# Side-chain changes in a minibinder against an HxlR family regulator

The target was an HxlR family transcriptional regulator from Stackebrandtia nassauensis, possibly a single domain of the protein. The site combined helices, strands and loops, with both polar and hydrophobic side chains.

Target sequence: MMDVMALGKGYGNQDCSMARGLELVGERWTLLIVRDAFYGVRRFSDFLAHLEIPRAVLSERLQYLTDMGVLSKDSHEGSTRAEYALTDTGLALWPVLASLSQWSNEYLHSEAGPYLIYEHDPCGTELADRLNCPTCGERVRLADIATSPGPAANRTRDDVVSRSLLKRRRLLDPIR

Starting minibinder, 77 residues: SNEEQIAFLRERLASAQESLAIYEAKMKALKAQFGNDISNMNPEDKAEYWDLENAADMYESMIEDLQEEIDEVEAEQ

In silico complex, binder last:
Amino acid sequence: MMDVMALGKGYGNQDCSMARGLELVGERWTLLIVRDAFYGVRRFSDFLAHLEIPRAVLSERLQYLTDMGVLSKDSHEGSTRAEYALTDTGLALWPVLASLSQWSNEYLHSEAGPYLIYEHDPCGTELADRLNCPTCGERVRLADIATSPGPAANRTRDDVVSRSLLKRRRLLDPIR
Amino acid sequence: SNEEQIAFLRERLASAQESLAIYEAKMKALKAQFGNDISNMNPEDKAEYWDLENAADMYESMIEDLQEEIDEVEAEQ
């Protein structure tokens, strides 16, 4: 019997860090789920509504990211409602998201401009690369990043995540 | 009328609460088979538990939205 890896042939025959990374984050939706976790999305239903991702795909991706240690899954005492949050391993993906977005902004232009504007919250300087503050001359801490709606912000969507992102917020602050 | 709207919303709320209770009972029963410790589950049962949990989360979200809508209509009185 062939397993799923043999049928799709993962990158196991590639002995390089890029291939290993793509085994984890290279499937459709995966980096968008991680992005939403950075926005503070914690609940399955909020991921589902914001991403408009098929339910079965979201369930599989969240389980995989949790099993691989990118997300943790926690239940609060007295609640059956699970919440997903970035681990330290998951938080380390921020530069990957930032670099991909910067490349996309340069070579895959949106006519409307950026969806969100990122600022270094202590000083108000825009973080063009989402990583470094040119005013402070330093790599910013993730907790010091604030987001505000950009020109391309979607003002017509009614899901809680879209509504929350229309206000200035700290990165990683829980949507709920 | 607001009374008719509230009655409709409360009927939908009750239906969602009933659905949530069904999934909560299934989760409790499955978890009890493994000493109330999810880490004791094999991969197939763990996946089933996660699917039940995700379904429950959808009904909890629906309940929250319906309650907010009811509260808004009641506040308009």

All structures and binding effects described here were computed, not measured. The starting design had no reliable bound pose and served as the initial best design so far. Every change was made in the binder, in its second helix unless stated otherwise.

## 1. p.Trp50Gln/p.Asn54Lys

Trp50 and Asn54, neither with assignable contacts, became a smaller polar residue and a positive one, respectively. The result was a predicted loss. The pose remained uncertain, leaving no structural explanation.

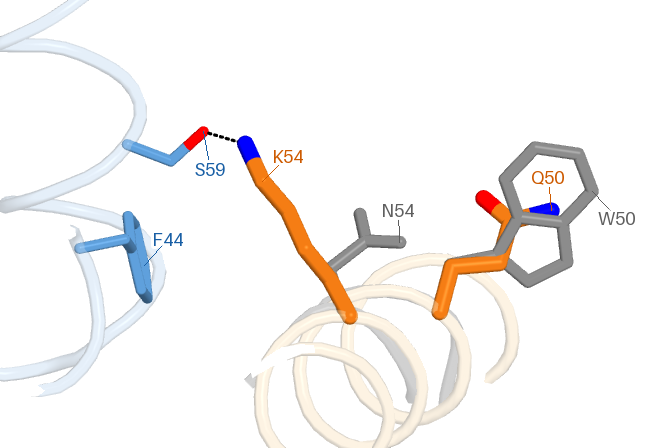
p.Trp50Gln/p.Asn54Lys with target Phe44 and Ser59, the old binder overlaid on the new pose (old side chains gray, new ones orange, target residues blue). The close-ups each come from a single predicted structure, whose polar contacts are dashed; only those that persist from model to model count as bonds in the text.

## 2. p.Asp57Ile/p.Glu60Asn

This step removed two acids whose partners were unknown. A predicted loss followed, again without a dependable pose. Reduced negative charge may have mattered, but the changes could not be separated.

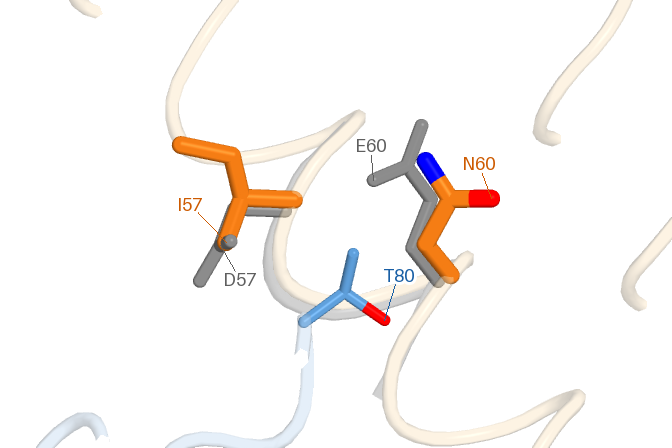
p.Asp57Ile/p.Glu60Asn with target Thr80, the old binder overlaid on the new pose.

## 3. p.Asp57Leu

Asp57, still without defined contacts, was replaced on its own by hydrophobic leucine. This gave a predicted loss. No pose emerged, although the result suggested that the carboxylate was useful.

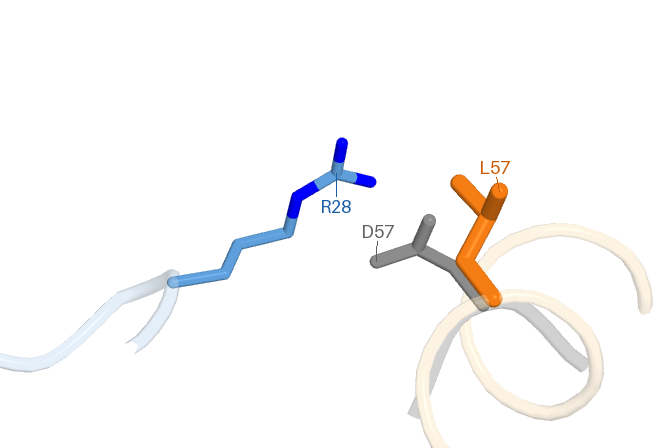
p.Asp57Leu with target Arg28, the old binder overlaid on the new pose.

## 4. p.Glu64Ala

Glu64, which also had no established partner, was shortened to alanine. The outcome was a predicted loss, and the starting design was retained. Lost charge was a possible cause, but the placement was too uncertain to tell.

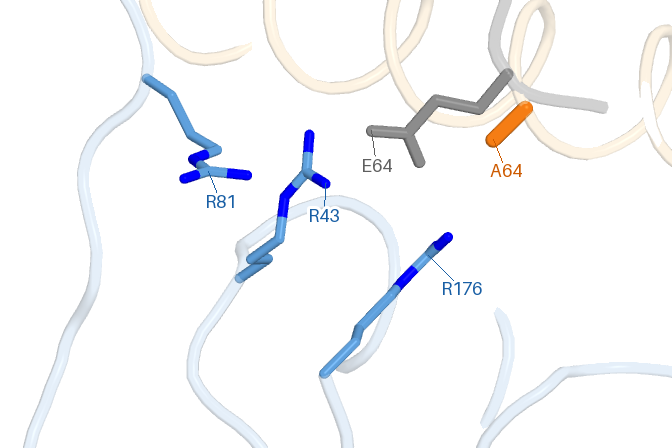
p.Glu64Ala with target Arg43, Arg81 and Arg176.

## 5. p.Trp50Arg/p.Met58Ile

Arginine replaced aromatic Trp50, and branched isoleucine replaced flexible Met58; neither old residue had known contacts. The pair produced a large predicted gain and became the best design so far.

A credible pose now appeared. Arg50 rested against target Gln63, while Ile58 packed against target Phe44, Leu48 and Arg55. Isoleucine may have fitted this largely hydrophobic patch well, and arginine may have suited the polar surface better than tryptophan. Neither change could be credited alone.

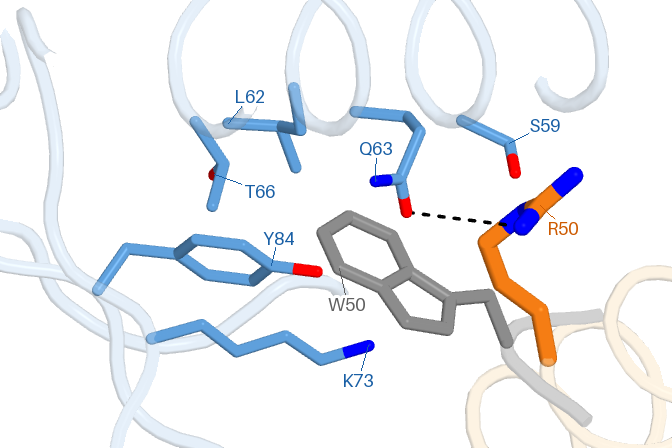
p.Trp50Arg with target Ser59, Leu62, Gln63, Thr66, Lys73 and Tyr84.

## 6. p.Asn54Trp/p.Asp57Phe

Two small polar residues became aromatic. Asn54 had packed against target Phe44 and hydrogen-bonded to Ser59. Asp57 had hydrogen-bonded to the backbone of target Phe44 and Ser45 and to the Ser45 side chain, and had engaged Arg81 through a salt bridge and a backbone hydrogen bond.

The predicted loss was large, and no reliable pose remained. Bulky rings probably could neither fit these positions nor replace their hydrogen bonds.

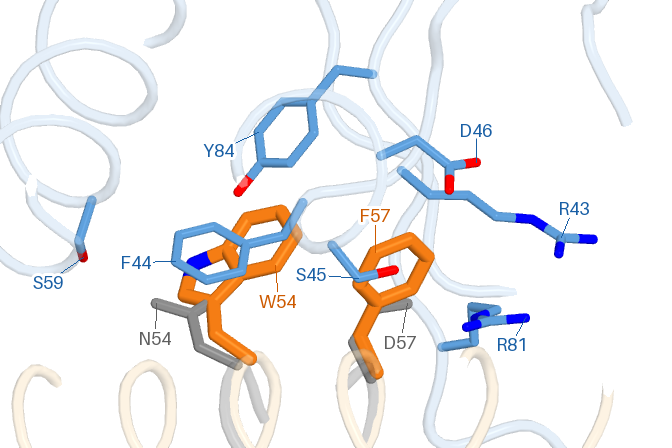
p.Asn54Trp/p.Asp57Phe overlaid on the earlier pose, with target Phe44, Ser45, Ser59 and Arg81.

## 7. p.Arg50Lys/p.Glu64Phe

Arg50, which lay against target Gln63, became lysine. Glu64, which formed salt bridges with target Arg43, Arg81 and Arg176, became phenylalanine. Together they brought a predicted loss.

Lys50 only grazed target Ser59 and Gln63, and Phe64 packed against Arg176. Binder Glu60 gained a salt bridge to Arg43, but Asp57 lost its links to Arg81 and Ser61 its hydrogen bond to Ser45. As in step 4, removing the acid at 64 was plausibly costly, though Lys50 may have contributed.

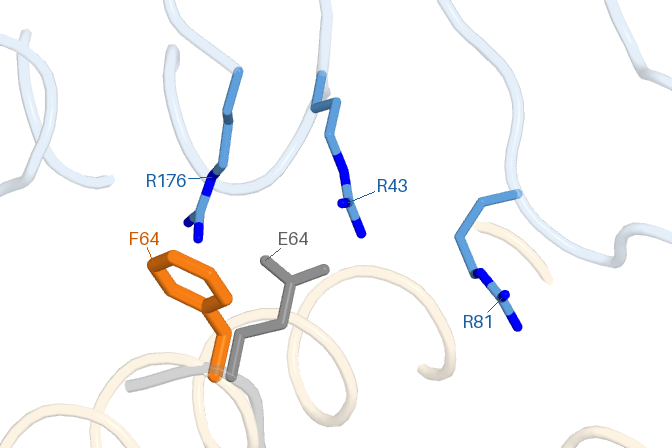
p.Glu64Phe with target Arg43, Arg81 and Arg176.

## 8. p.Tyr49Trp/p.Glu60Asp

Tyr49, with no consistent target contact, was enlarged, and Glu60, which packed against target Arg81, was shortened. A predicted gain made this the best design so far.

Trp49 likewise lacked a lasting contact, whereas Asp60 formed a salt bridge with Arg81. Binder Ala56 now packed against target Thr80, Ser61 exchanged its hydrogen bond to Arg81 for one to Arg43, and Asp57 lost its Arg81 links. The shorter acid may have been better placed for charge pairing, but an indirect effect of Trp49 could not be excluded.

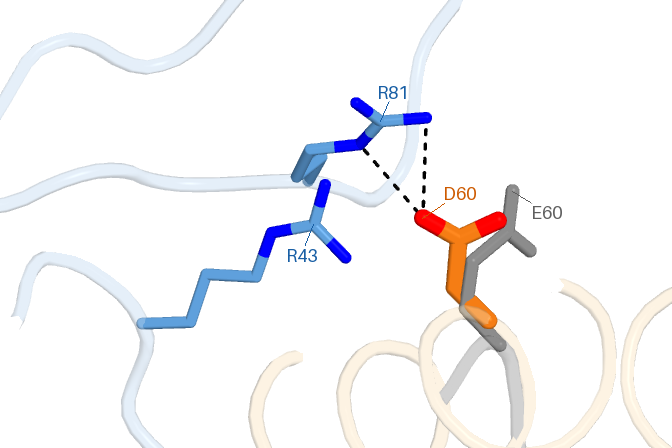
p.Glu60Asp with target Arg43 and Arg81.

## 9. p.Arg50Lys/p.Ile58Val

Lysine again replaced Arg50, the neighbor of target Gln63, while Ile58, packed against target Phe44, was trimmed to valine. A large predicted loss resulted.

Lys50 made only glancing contact with Ser59 and Gln63, and Val58 packed against Phe44 and Ser45. Both smaller side chains may have filled the interface less well, although the contacts did not readily explain so large an effect.

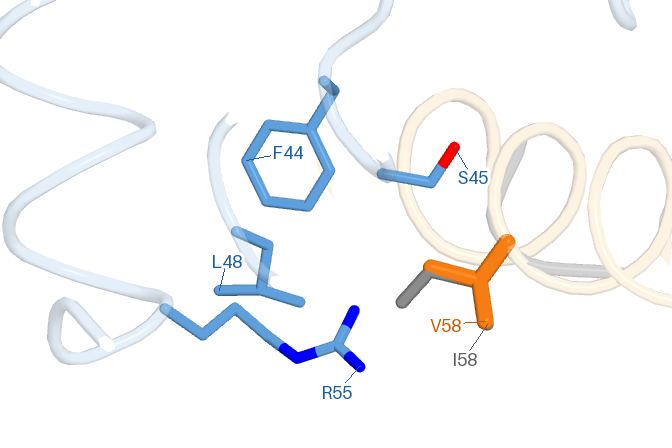
p.Ile58Val with target Phe44, Ser45, Leu48 and Arg55.

## 10. p.Asp60Asn

Asp60, the salt-bridge partner of target Arg81, became its neutral amide. This single change caused a large predicted loss and left the pose uncertain. Because the two residues are similar in size, the negative charge was probably what mattered.

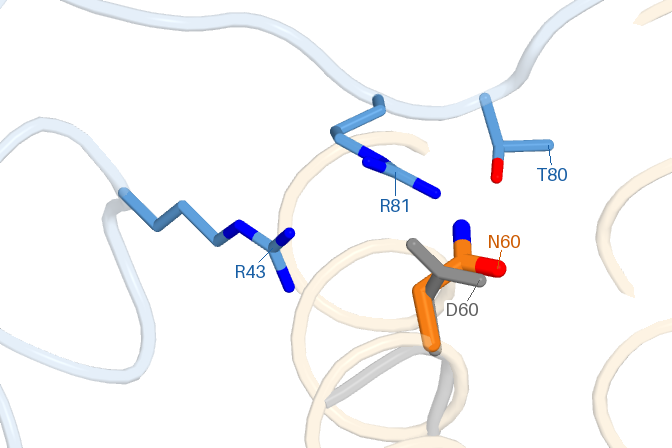
p.Asp60Asn overlaid on the earlier pose, with target Arg43, Thr80 and Arg81.

## 11. p.Glu53Gln/p.Ser61His

Glutamine replaced Glu53, which had formed a salt bridge with target Lys73, hydrogen-bonded to Ser75 and packed against Ala82. Histidine replaced Ser61, which had hydrogen-bonded to target Arg43 and Ser45.

The variant showed a large predicted loss and could not be placed reliably. Lost charge pairing at 53, crowding at 61, or both could have been responsible.

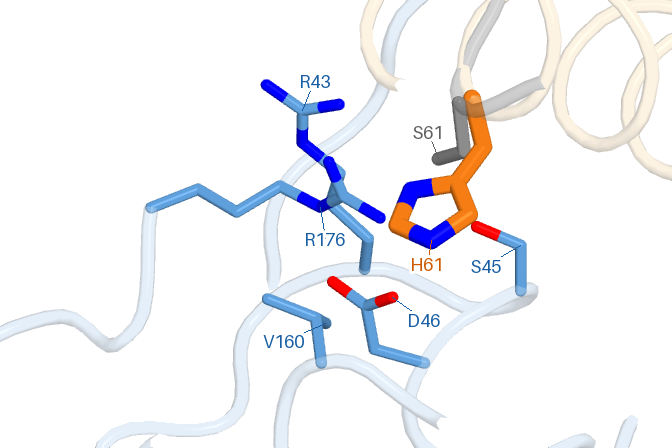
p.Ser61His overlaid on the earlier pose, with target Arg43, Ser45 and Asp46.

## 12. p.Arg50Pro/p.Asn54Asp

Arg50, against target Gln63, became proline, and Asn54, which contacted target Phe44 and Ser59, became aspartate. Here the predicted loss was large, with no dependable pose. Proline tends to disrupt helices, and a charge beside Phe44 may have been costly to bury, but neither explanation was tested separately.

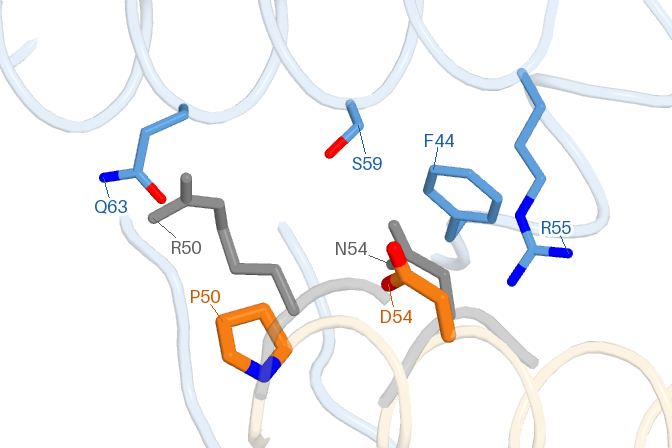
p.Arg50Pro/p.Asn54Asp with target Phe44, Arg55, Ser59 and Gln63.

## 13. p.Leu20Thr/p.Ser61Glu

Leu20, in the first helix, had only brushed target Thr80, while Ser61 had hydrogen-bonded to Arg43 and Ser45. Their replacement led to a large predicted loss and an unresolved pose.

Despite the nearby arginines, glutamate may have been too long for position 61, consistent with the histidine result in step 11. Thr20 might also have weakened packing between the binder's helices.

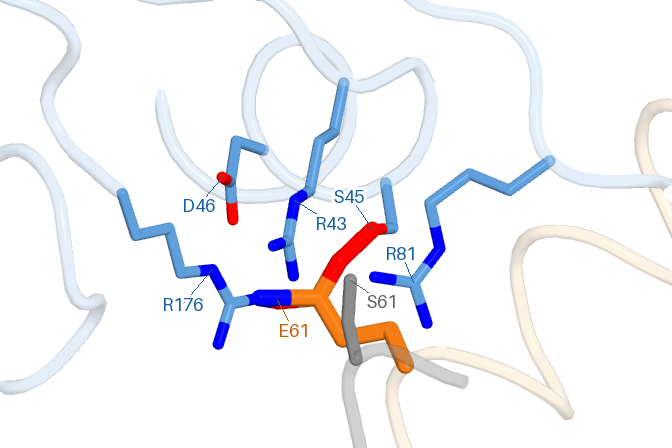
p.Ser61Glu with target Arg43, Ser45, Asp46, Arg81 and Arg176.

## 14. p.Asp57Gln

Asp57, hydrogen-bonded to the backbone and side chain of target Ser45, became longer, neutral glutamine. That alone gave a large predicted loss, without a credible pose. Together with the earlier replacements at 57, this suggested a need for a short carboxylate rather than polarity alone.

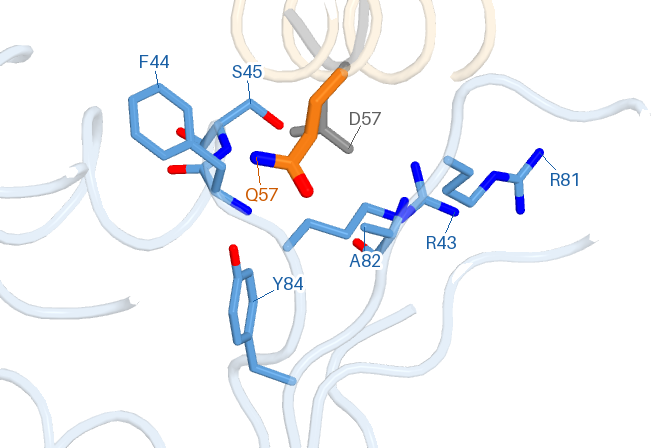
p.Asp57Gln overlaid on the earlier pose, with target Arg43, Phe44, Ser45 and Arg81.

## 15. p.Ala55Ser

Binder Ala55, which had no persistent target contact, acquired a hydroxyl group. The change yielded a predicted gain and was carried forward as the best design so far.

Ser55 hydrogen-bonded to target Arg55. The backbone of binder Asp51 also gained a hydrogen bond to that arginine, and Asp60 added packing against Arg81. The hydroxyl probably helped hold the arginine in place while adding little bulk.

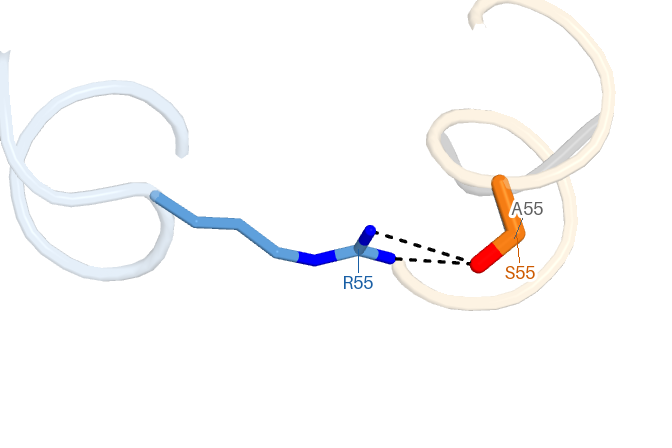
p.Ala55Ser with target Arg55.

## 16. p.Glu53Ala/p.Asp57Arg

Alanine replaced Glu53, which paired with target Lys73, and arginine replaced Asp57, which hydrogen-bonded to the Phe44 and Ser45 backbone and the Ser45 side chain. The outcome was a large predicted loss, and the pose became uncertain. Removing both acids and placing a long cation near the target's arginines probably undermined charge and shape complementarity.

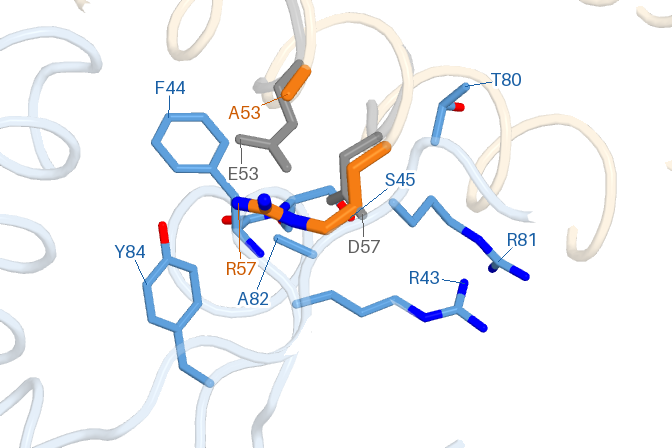
p.Glu53Ala/p.Asp57Arg overlaid on the earlier pose, with target Arg43, Phe44, Ser45 and Arg81.

## The resulting design and what the target favored

The best design overall came from step 15 and carried p.Tyr49Trp/p.Trp50Arg/p.Ala55Ser/p.Met58Ile/p.Glu60Asp. It showed a large predicted gain over the start, with a confidently modelled interface.

Final sequence: SNEEQIAFLRERLASAQESLAIYEAKMKALKAQFGNDISNMNPEDKAEWRDLENSADIYDSMIEDLQEEIDEVEAEQ

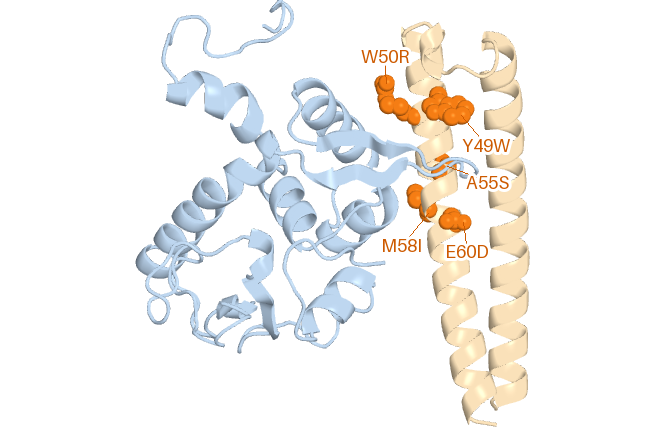
The final complex, with the target pale blue, the binder pale orange and side chains differing from the start as orange spheres.

The predictions favored a helix presenting acids to the target's basic residues: Asp60 to Arg81, Glu64 to Arg43, Arg81 and Arg176, and Glu53 to Lys73. Binder Asp51 and Asp65 also paired with Arg55 and Arg176, respectively, but were never varied.

Short polar side chains were preferred in the center: Asp57 against the backbone of target Phe44 and Ser45, Ser61 against Arg43 and Ser45, Asn54 against Ser59, and Ser55 against Arg55. Binder Ile58 supplied hydrophobic packing at target Phe44 and Leu48, and Arg50 lay against Gln63. Single changes supported Ser55, Asp57, Asp60 and Glu64, whereas the other preferences rested on paired changes.

The predictions argued against neutralizing the interface acids, enlarging positions 54, 57 or 61, shrinking Arg50 and Ile58, or placing proline in the binding helix.